Edits to a nanobody against a DUF3892 domain-containing protein

The target was a DUF3892 domain-containing protein from Lactobacillaceae, or possibly one domain of it. Its site combined a helical face bearing aromatic and basic side chains with a strand at the C-terminus.

Target sequence: MSENVFFNPGQAVASSFDYHEAYVAAKIYRQKNNHELLLVQEKGTGKPYYVFDAAATKDNNQPTKNYHLVNRLK

Starting nanobody: QVKLQESGGGLVQPGESLTLSCAVSVRLSSLIFIGWYRQAPGKQREMVASILGDHPPYYLDSVKGRFTVSRDNTKNTVKLQMNSLKPEDTAIYYCNADLRVSGRLYEYWGQGTQVTVSS

Backbone model:
């Protein structure tokens, strides 16, 4: 769990404090869009899980956060 | 490669039961996720029931209390018990799994089995 990825938090397609809920949301979203999804978590205790589209483009002037990659759903 | 083969589909009347089986070509313990999706004509495919690791199963709201997903590690199969079937349950049912290998997830699909509940 050492891979880091950077996304604008506003680009998340789903979030949950529960890993199981986030995983299911990622599976459902990926099935609908046929896109690669990244299930990630922000560093720190009690941080939620987020789901991002791997193709999401970083906005030039939007802040990004550093996330730990938990799962890549291709 | 993981192979998933569904069986148990058929034509039934409302209120009847069916059991779907998914035969898996690798040990079930190798799968982090295994579950059932369905797709009715003209509709998007939807997750019906699934198992993630040791977590309690997930169920689509419209099937809660009627459907039960379970593993049979001895037969290396995953089953979907479908009770109190309704015409709305008519769909092709697909087995789906995620295999974790060296920290990476690989997704696999079966070919599907048709379930038809007469109206």

Nothing described here was made or assayed, and all structures and binding effects were computed. Residues are numbered sequentially along each chain, without an antibody numbering scheme. Each round edited the best binder so far, called the template.

At the start, the binder's Phe33, Met47, Leu52 and Tyr58 lay along the target's helical face, between Tyr19 and Ile28. In CDR3, Asn96, Asp98 and Glu107 surrounded target Lys27, while Arg100 and Leu105 met target Asn71 on the strand.

In round 1, His55 to Tyr and Leu105 to Val were predicted to stabilize the complex. In CDR2, Tyr55 added target Tyr19 to the histidine's contact with His20. Val105 left target Tyr23, packed against Leu73 and formed backbone hydrogen bonds with Arg72 and Lys74, while binder Gly103 also paired with Arg72. Valine favors extended backbones, which may have helped. This variant became the template.

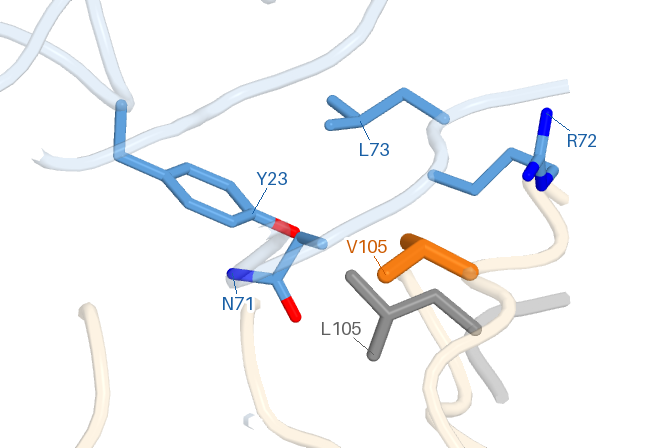
Leu105 to Val beside target Tyr23, Asn71, Arg72 and Leu73, with the old side chain gray, the new one orange and the target blue. Here and below, any dashes link polar atoms that lie close in one sampled model; the text counts only contacts that most of the models share.

As a result of Phe33 to Arg and Gly103 to Ser in round 2, predicted affinity fell sharply. Ser103 preserved the backbone pairing, but Arg33 in CDR1 put a positive charge beside target Lys27, which lost its hydrogen bond to binder Asn96. Repulsion was a plausible cause.

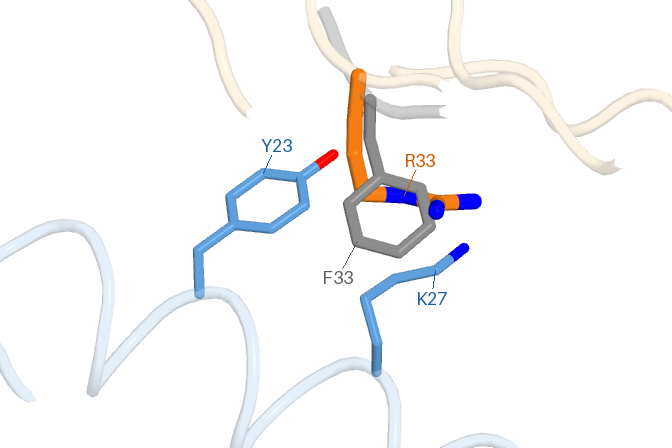
Phe33 to Arg beside target Tyr23 and Lys27.

Round 3 combined Tyr55 to Met, Pro56 to Thr and Asn96 to Asp, and modelled binding was impaired. Asp96 turned a hydrogen bond with target Lys27 into a salt bridge, and Thr56 gained a backbone hydrogen bond to target His20. Met55, however, no longer packed on His20, perhaps outweighing both gains.

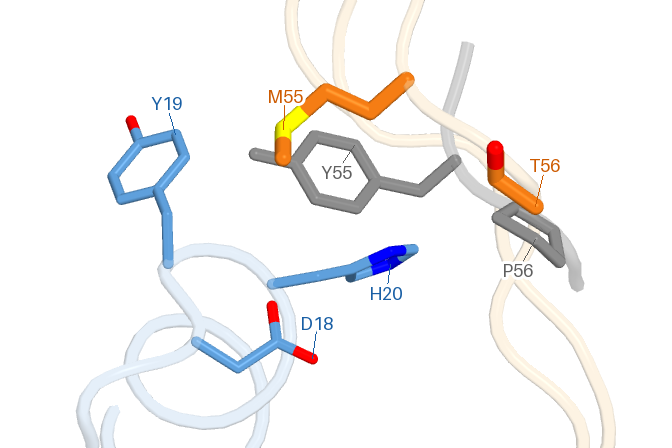
Tyr55 to Met and Pro56 to Thr near target Asp18, Tyr19 and His20.

In round 4, Leu52 to Ile, Asp98 to Glu and Glu107 to Arg were expected to weaken binding greatly. No reliable complex emerged for inspection. Glu107 had formed a salt bridge with target Lys27, so reversing its charge may have been costly.

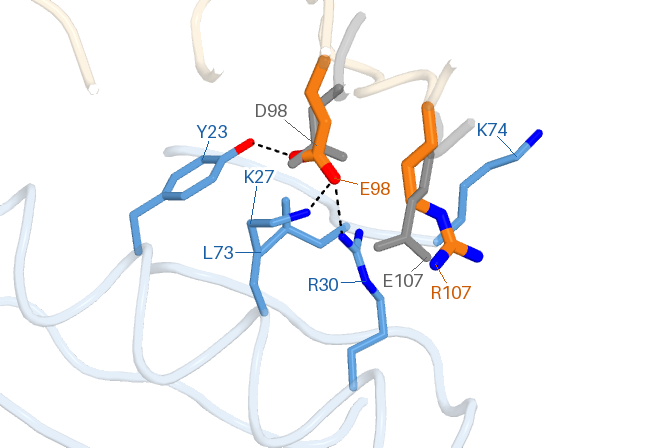
Asp98 to Glu and Glu107 to Arg, with target Tyr23, Lys27 and Arg30.

According to the prediction, round 5's Phe33 to Ser, Val105 to Ile and Glu107 to Tyr made the binder worse at holding the target. Ser33 exchanged aromatic packing for a hydrogen bond to target Lys27, and Tyr107 abandoned the salt bridge for target Arg30 and Asn34. Ile105 reached target Tyr23, but binder Gly103 lost its strand pairing.

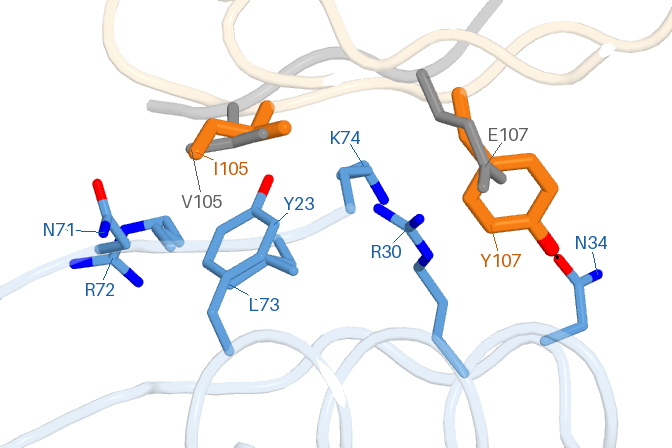
Val105 to Ile and Glu107 to Tyr among target Tyr23, Arg30, Asn34 and Leu73.

Round 6 tried Ile32 to Arg, Tyr55 to Lys and Pro56 to Glu, which greatly impaired predicted binding. Arg32 hydrogen-bonded to target Asn71, while binder Arg100 and Gly103 lost their bonds to the strand, suggesting that the two arginines competed. Lys55 lost target Tyr19, and Glu56 only grazed His20.

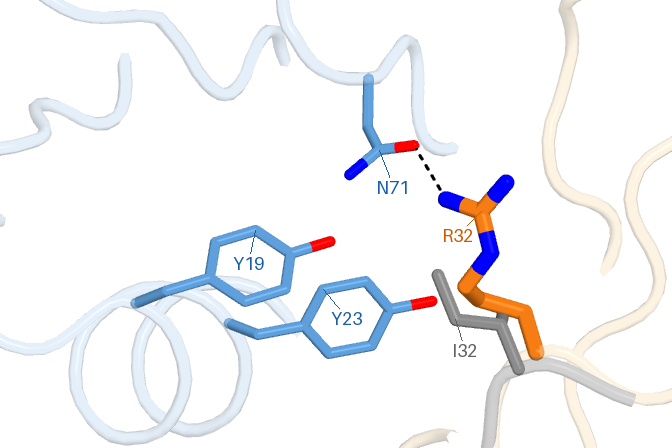
Ile32 to Arg near target Tyr19, Tyr23 and Asn71.

In round 7, Phe33 to Pro and Tyr58 to Phe left the modelled complex about as stable as before, and the template stood. Pro33 kept target Tyr23 but not Lys27, and Phe58 still packed on target Val24 without a hydroxyl. New hydrogen bonds to target Tyr19 and His20 may have offset the losses.

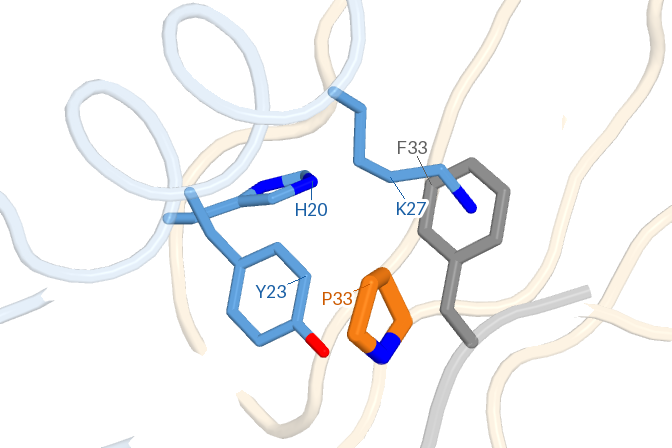
Phe33 to Pro near target His20, Tyr23 and Lys27.

With Leu52 to Gly, Pro56 to Ile and Arg104 to Tyr in round 8, predicted affinity roughly held, and the edits were not kept. Gly52 gave up leucine's packing on target Tyr19, His20 and Tyr23, and Ile56 added little. Tyr104 made no lasting contact, but removing a positive charge beside target Arg72 may have compensated.

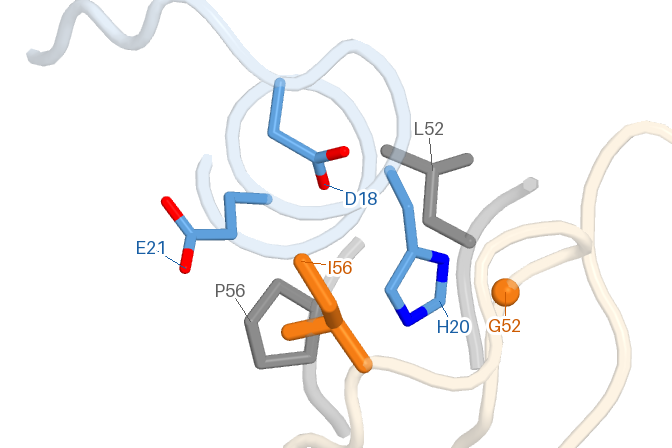
Leu52 to Gly and Pro56 to Ile near target Asp18, His20 and Glu21, with the old binder superposed on the new pose.

Round 9 made Tyr55 to His, Leu99 to Ala and Val105 to Leu, and computed binding was impaired. Position 99 had no stable contact in either form, and the two reversions retained their partners, Leu105 adding target Tyr23. The cost may have come from binder Arg100 and Gly103 losing hydrogen bonds to the strand's backbone.

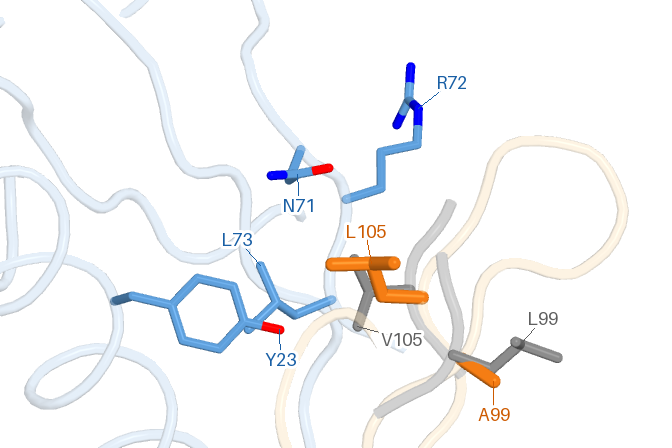
Val105 to Leu and Leu99 to Ala, with target Tyr23, Asn71, Arg72 and Leu73.

In round 10, Phe33 to Tyr, Arg100 to Ser and Val105 to Thr were expected to leave binding about unchanged, and were not retained. Tyr33 packed as phenylalanine had, and Thr105, branched like valine, kept the backbone pairing. Ser100 lost the hydrogen bonds to target Val70 and Asn71, suggesting that these were dispensable here.

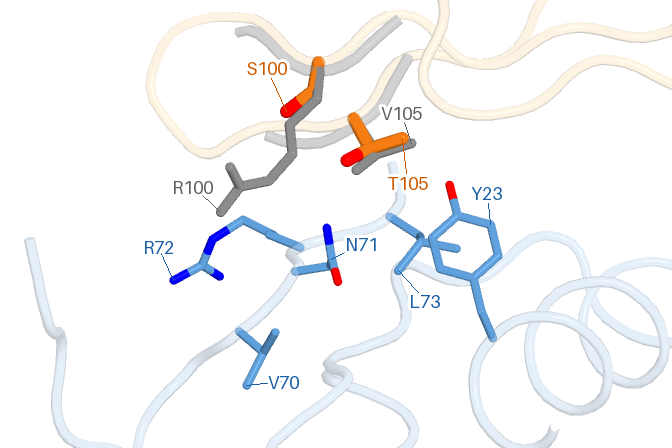
Val105 to Thr and Arg100 to Ser along target Val70 to Leu73.

By the prediction, round 11's Tyr55 to Leu, Asp98 to Glu and Gly103 to Met loosened the binder's hold. The longer Glu98 bridged target Arg30 as well as Lys27, and Met103 packed on target Ser2 and Leu69. Leu55 lost target Tyr19, a possible reason why the additions did not pay.

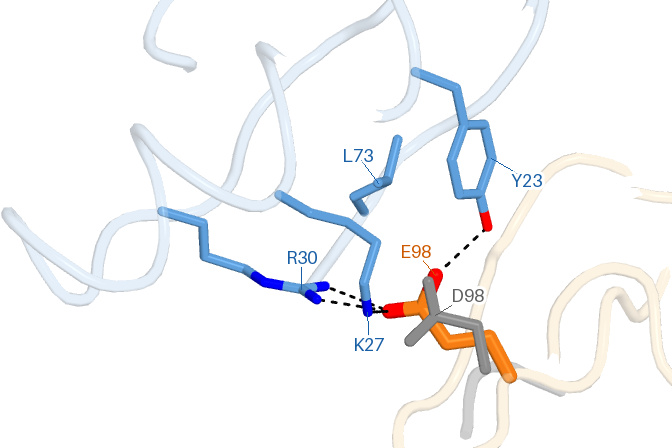
Asp98 to Glu beside target Tyr23, Lys27 and Arg30.

Round 12 paired Pro56 to Tyr with Val105 to Thr, which impaired predicted binding. Tyr56 gained a backbone hydrogen bond to target His20. Thr105 traded packing for a hydrogen bond to target Asn71, while binder Arg100 lost that partner and Gly103 lost target Arg72. Since threonine had been tolerated in round 10, its effect probably depended on the accompanying edits.

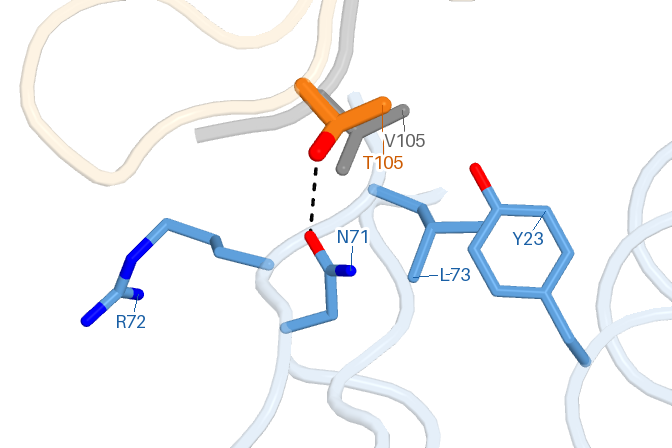
Val105 to Thr beside target Asn71, Arg72 and Leu73.

In round 13, Phe33 to Ile, Asn96 to Thr and Asp98 to Phe were predicted to destabilize the complex severely. The binder could not be placed with confidence. All three original residues had contacted target Lys27, and phenylalanine could replace neither Asp98's salt bridge there nor its hydrogen bond to target Tyr23.

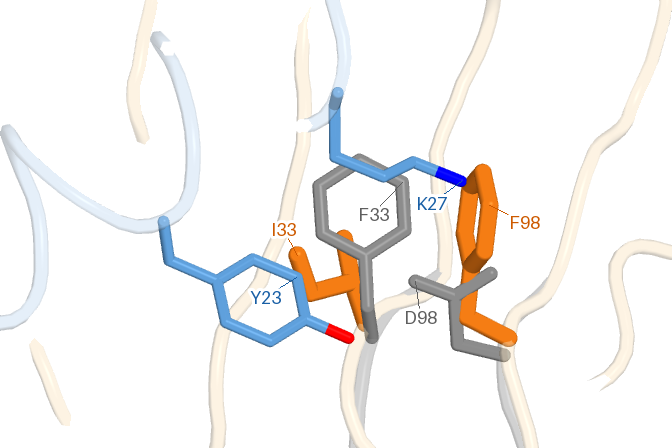
Phe33 to Ile and Asp98 to Phe near target Tyr23 and Lys27, with the variant superposed on the earlier pose.

As a result of Ile32 to Glu, Gly103 to Asp and Arg104 to Glu in round 14, predicted affinity increased. Glu32 stayed against target Tyr23 and added a hydrogen bond to Tyr19. Glu104 lay against target Arg72 and Lys74, replacing a like charge with a complementary one. Asp103 kept the backbone pairing, though it sat near target Glu3. No edit could be credited alone, and all three entered the template.

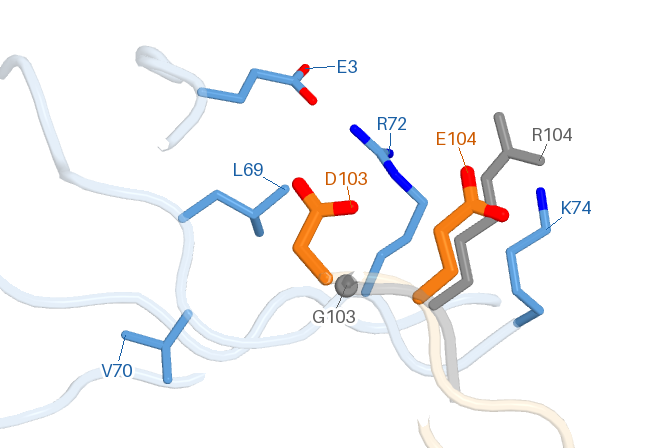
Gly103 to Asp and Arg104 to Glu near target Glu3, Arg72 and Lys74.

Round 15 introduced Tyr58 to Lys and Arg100 to Gly, and modelled binding was greatly impaired. Lys58 left target Val24 for a salt bridge with Asp18, and Gly100 lost contact with the strand. Because serine had been tolerated at 100, the lost hydrophobic packing or glycine's flexibility seemed likelier causes.

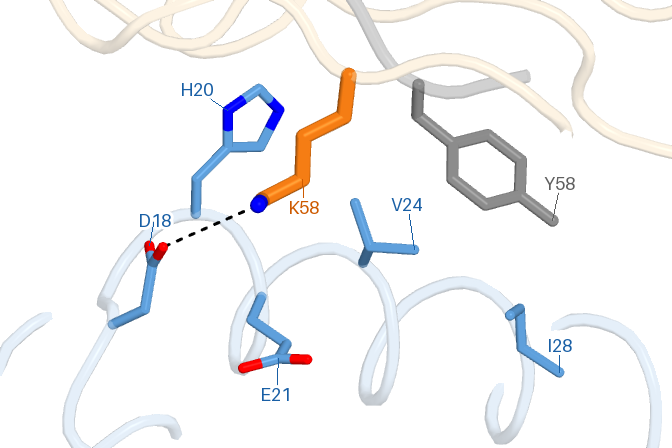
Tyr58 to Lys near target Asp18, His20, Glu21 and Val24.

In round 16, Leu52 to Asn, Val105 to Ile and Tyr106 to Asp were expected to weaken binding. Asn52 hydrogen-bonded to target His20 but left Tyr19 and Tyr23. Target Lys74 lost Tyr106's packing and its backbone bond with position 105, and a new salt bridge from binder Glu104 apparently did not compensate.

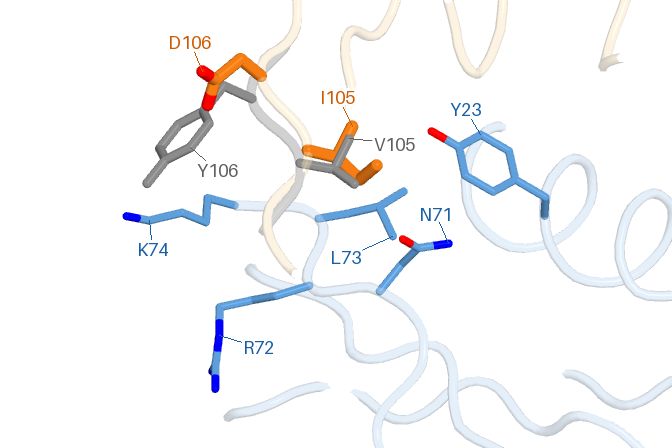
Val105 to Ile and Tyr106 to Asp along target Asn71 to Lys74.

According to the prediction, round 17's Ser50 to Lys and Tyr55 to Thr made the binder much worse at holding the target. Thr55 lost target Tyr19. Lys50 packed on target Val24, which serine had only grazed, and may have crowded out framework Met47, which lost Val24, Lys27 and Gln31.

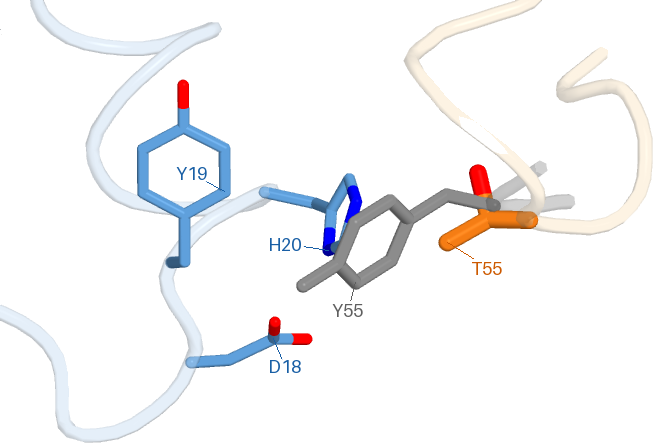
Tyr55 to Thr near target Asp18, Tyr19 and His20.

Round 18 made Arg100 to Lys and Ser102 to Arg, which improved predicted binding. Lys100 kept the hydrogen bonds to target Val70 and Asn71 and added packing on Asn71. Arg102, like serine, made no lasting contact. Binder Glu104 now bridged target Arg72 and Lys74, and Asp103 packed on target Leu69, suggesting a better seated loop. Both edits were kept.

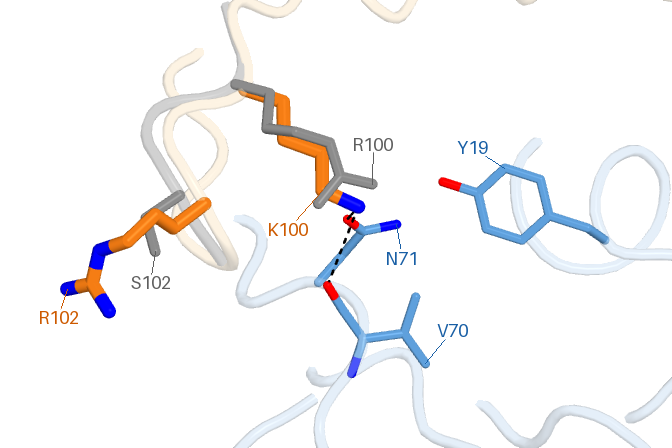
Arg100 to Lys and Ser102 to Arg, with target Tyr19, Val70 and Asn71.

This variant, carrying the edits of rounds 1, 14 and 18, was the best overall. Its interface was modelled with confidence, and it was predicted to bind far better than the starting nanobody.

Final nanobody: QVKLQESGGGLVQPGESLTLSCAVSVRLSSLEFIGWYRQAPGKQREMVASILGDYPPYYLDSVKGRFTVSRDNTKNTVKLQMNSLKPEDTAIYYCNADLKVRDEVYEYWGQGTQVTVSS

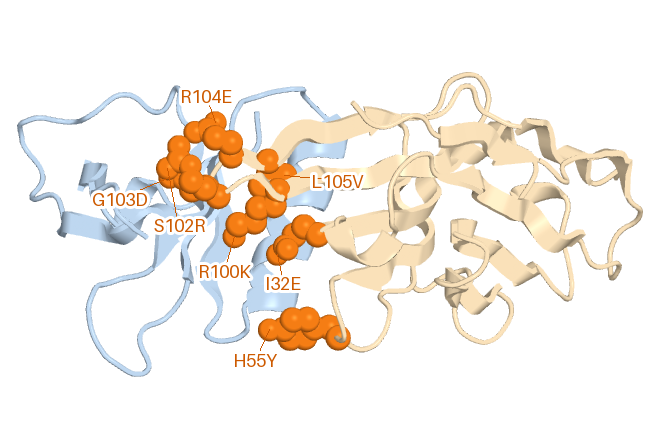
The final complex, with the target pale blue, the binder pale orange and side chains that differ from the start as orange spheres.

Along the helix, the predictions favored tyrosine at binder position 55 against target Tyr19 and His20, an aromatic ring at 58 against Val24, and Met47 left in place. Phe33 and Leu52 covered target Tyr23, though both could be replaced in some combinations. Target Lys27 and Arg30 were well served by the binder's Asn96, Asp98 and Glu107. Along the strand, the predictions favored backbone pairing through 103 and 105, with valine at 105, glutamate at 104 facing target Arg72 and Lys74, and Tyr106 against Lys74. Glu32 and Lys100 supplied further hydrogen bonds.

The predictions disfavored variants that added positive charge at binder positions 32, 33, 50, 55, 58 or 107, or removed the acids beside target Lys27. Because edits came in groups, these preferences were inferences, but new contacts repeatedly failed to help when established packing or strand pairing was lost.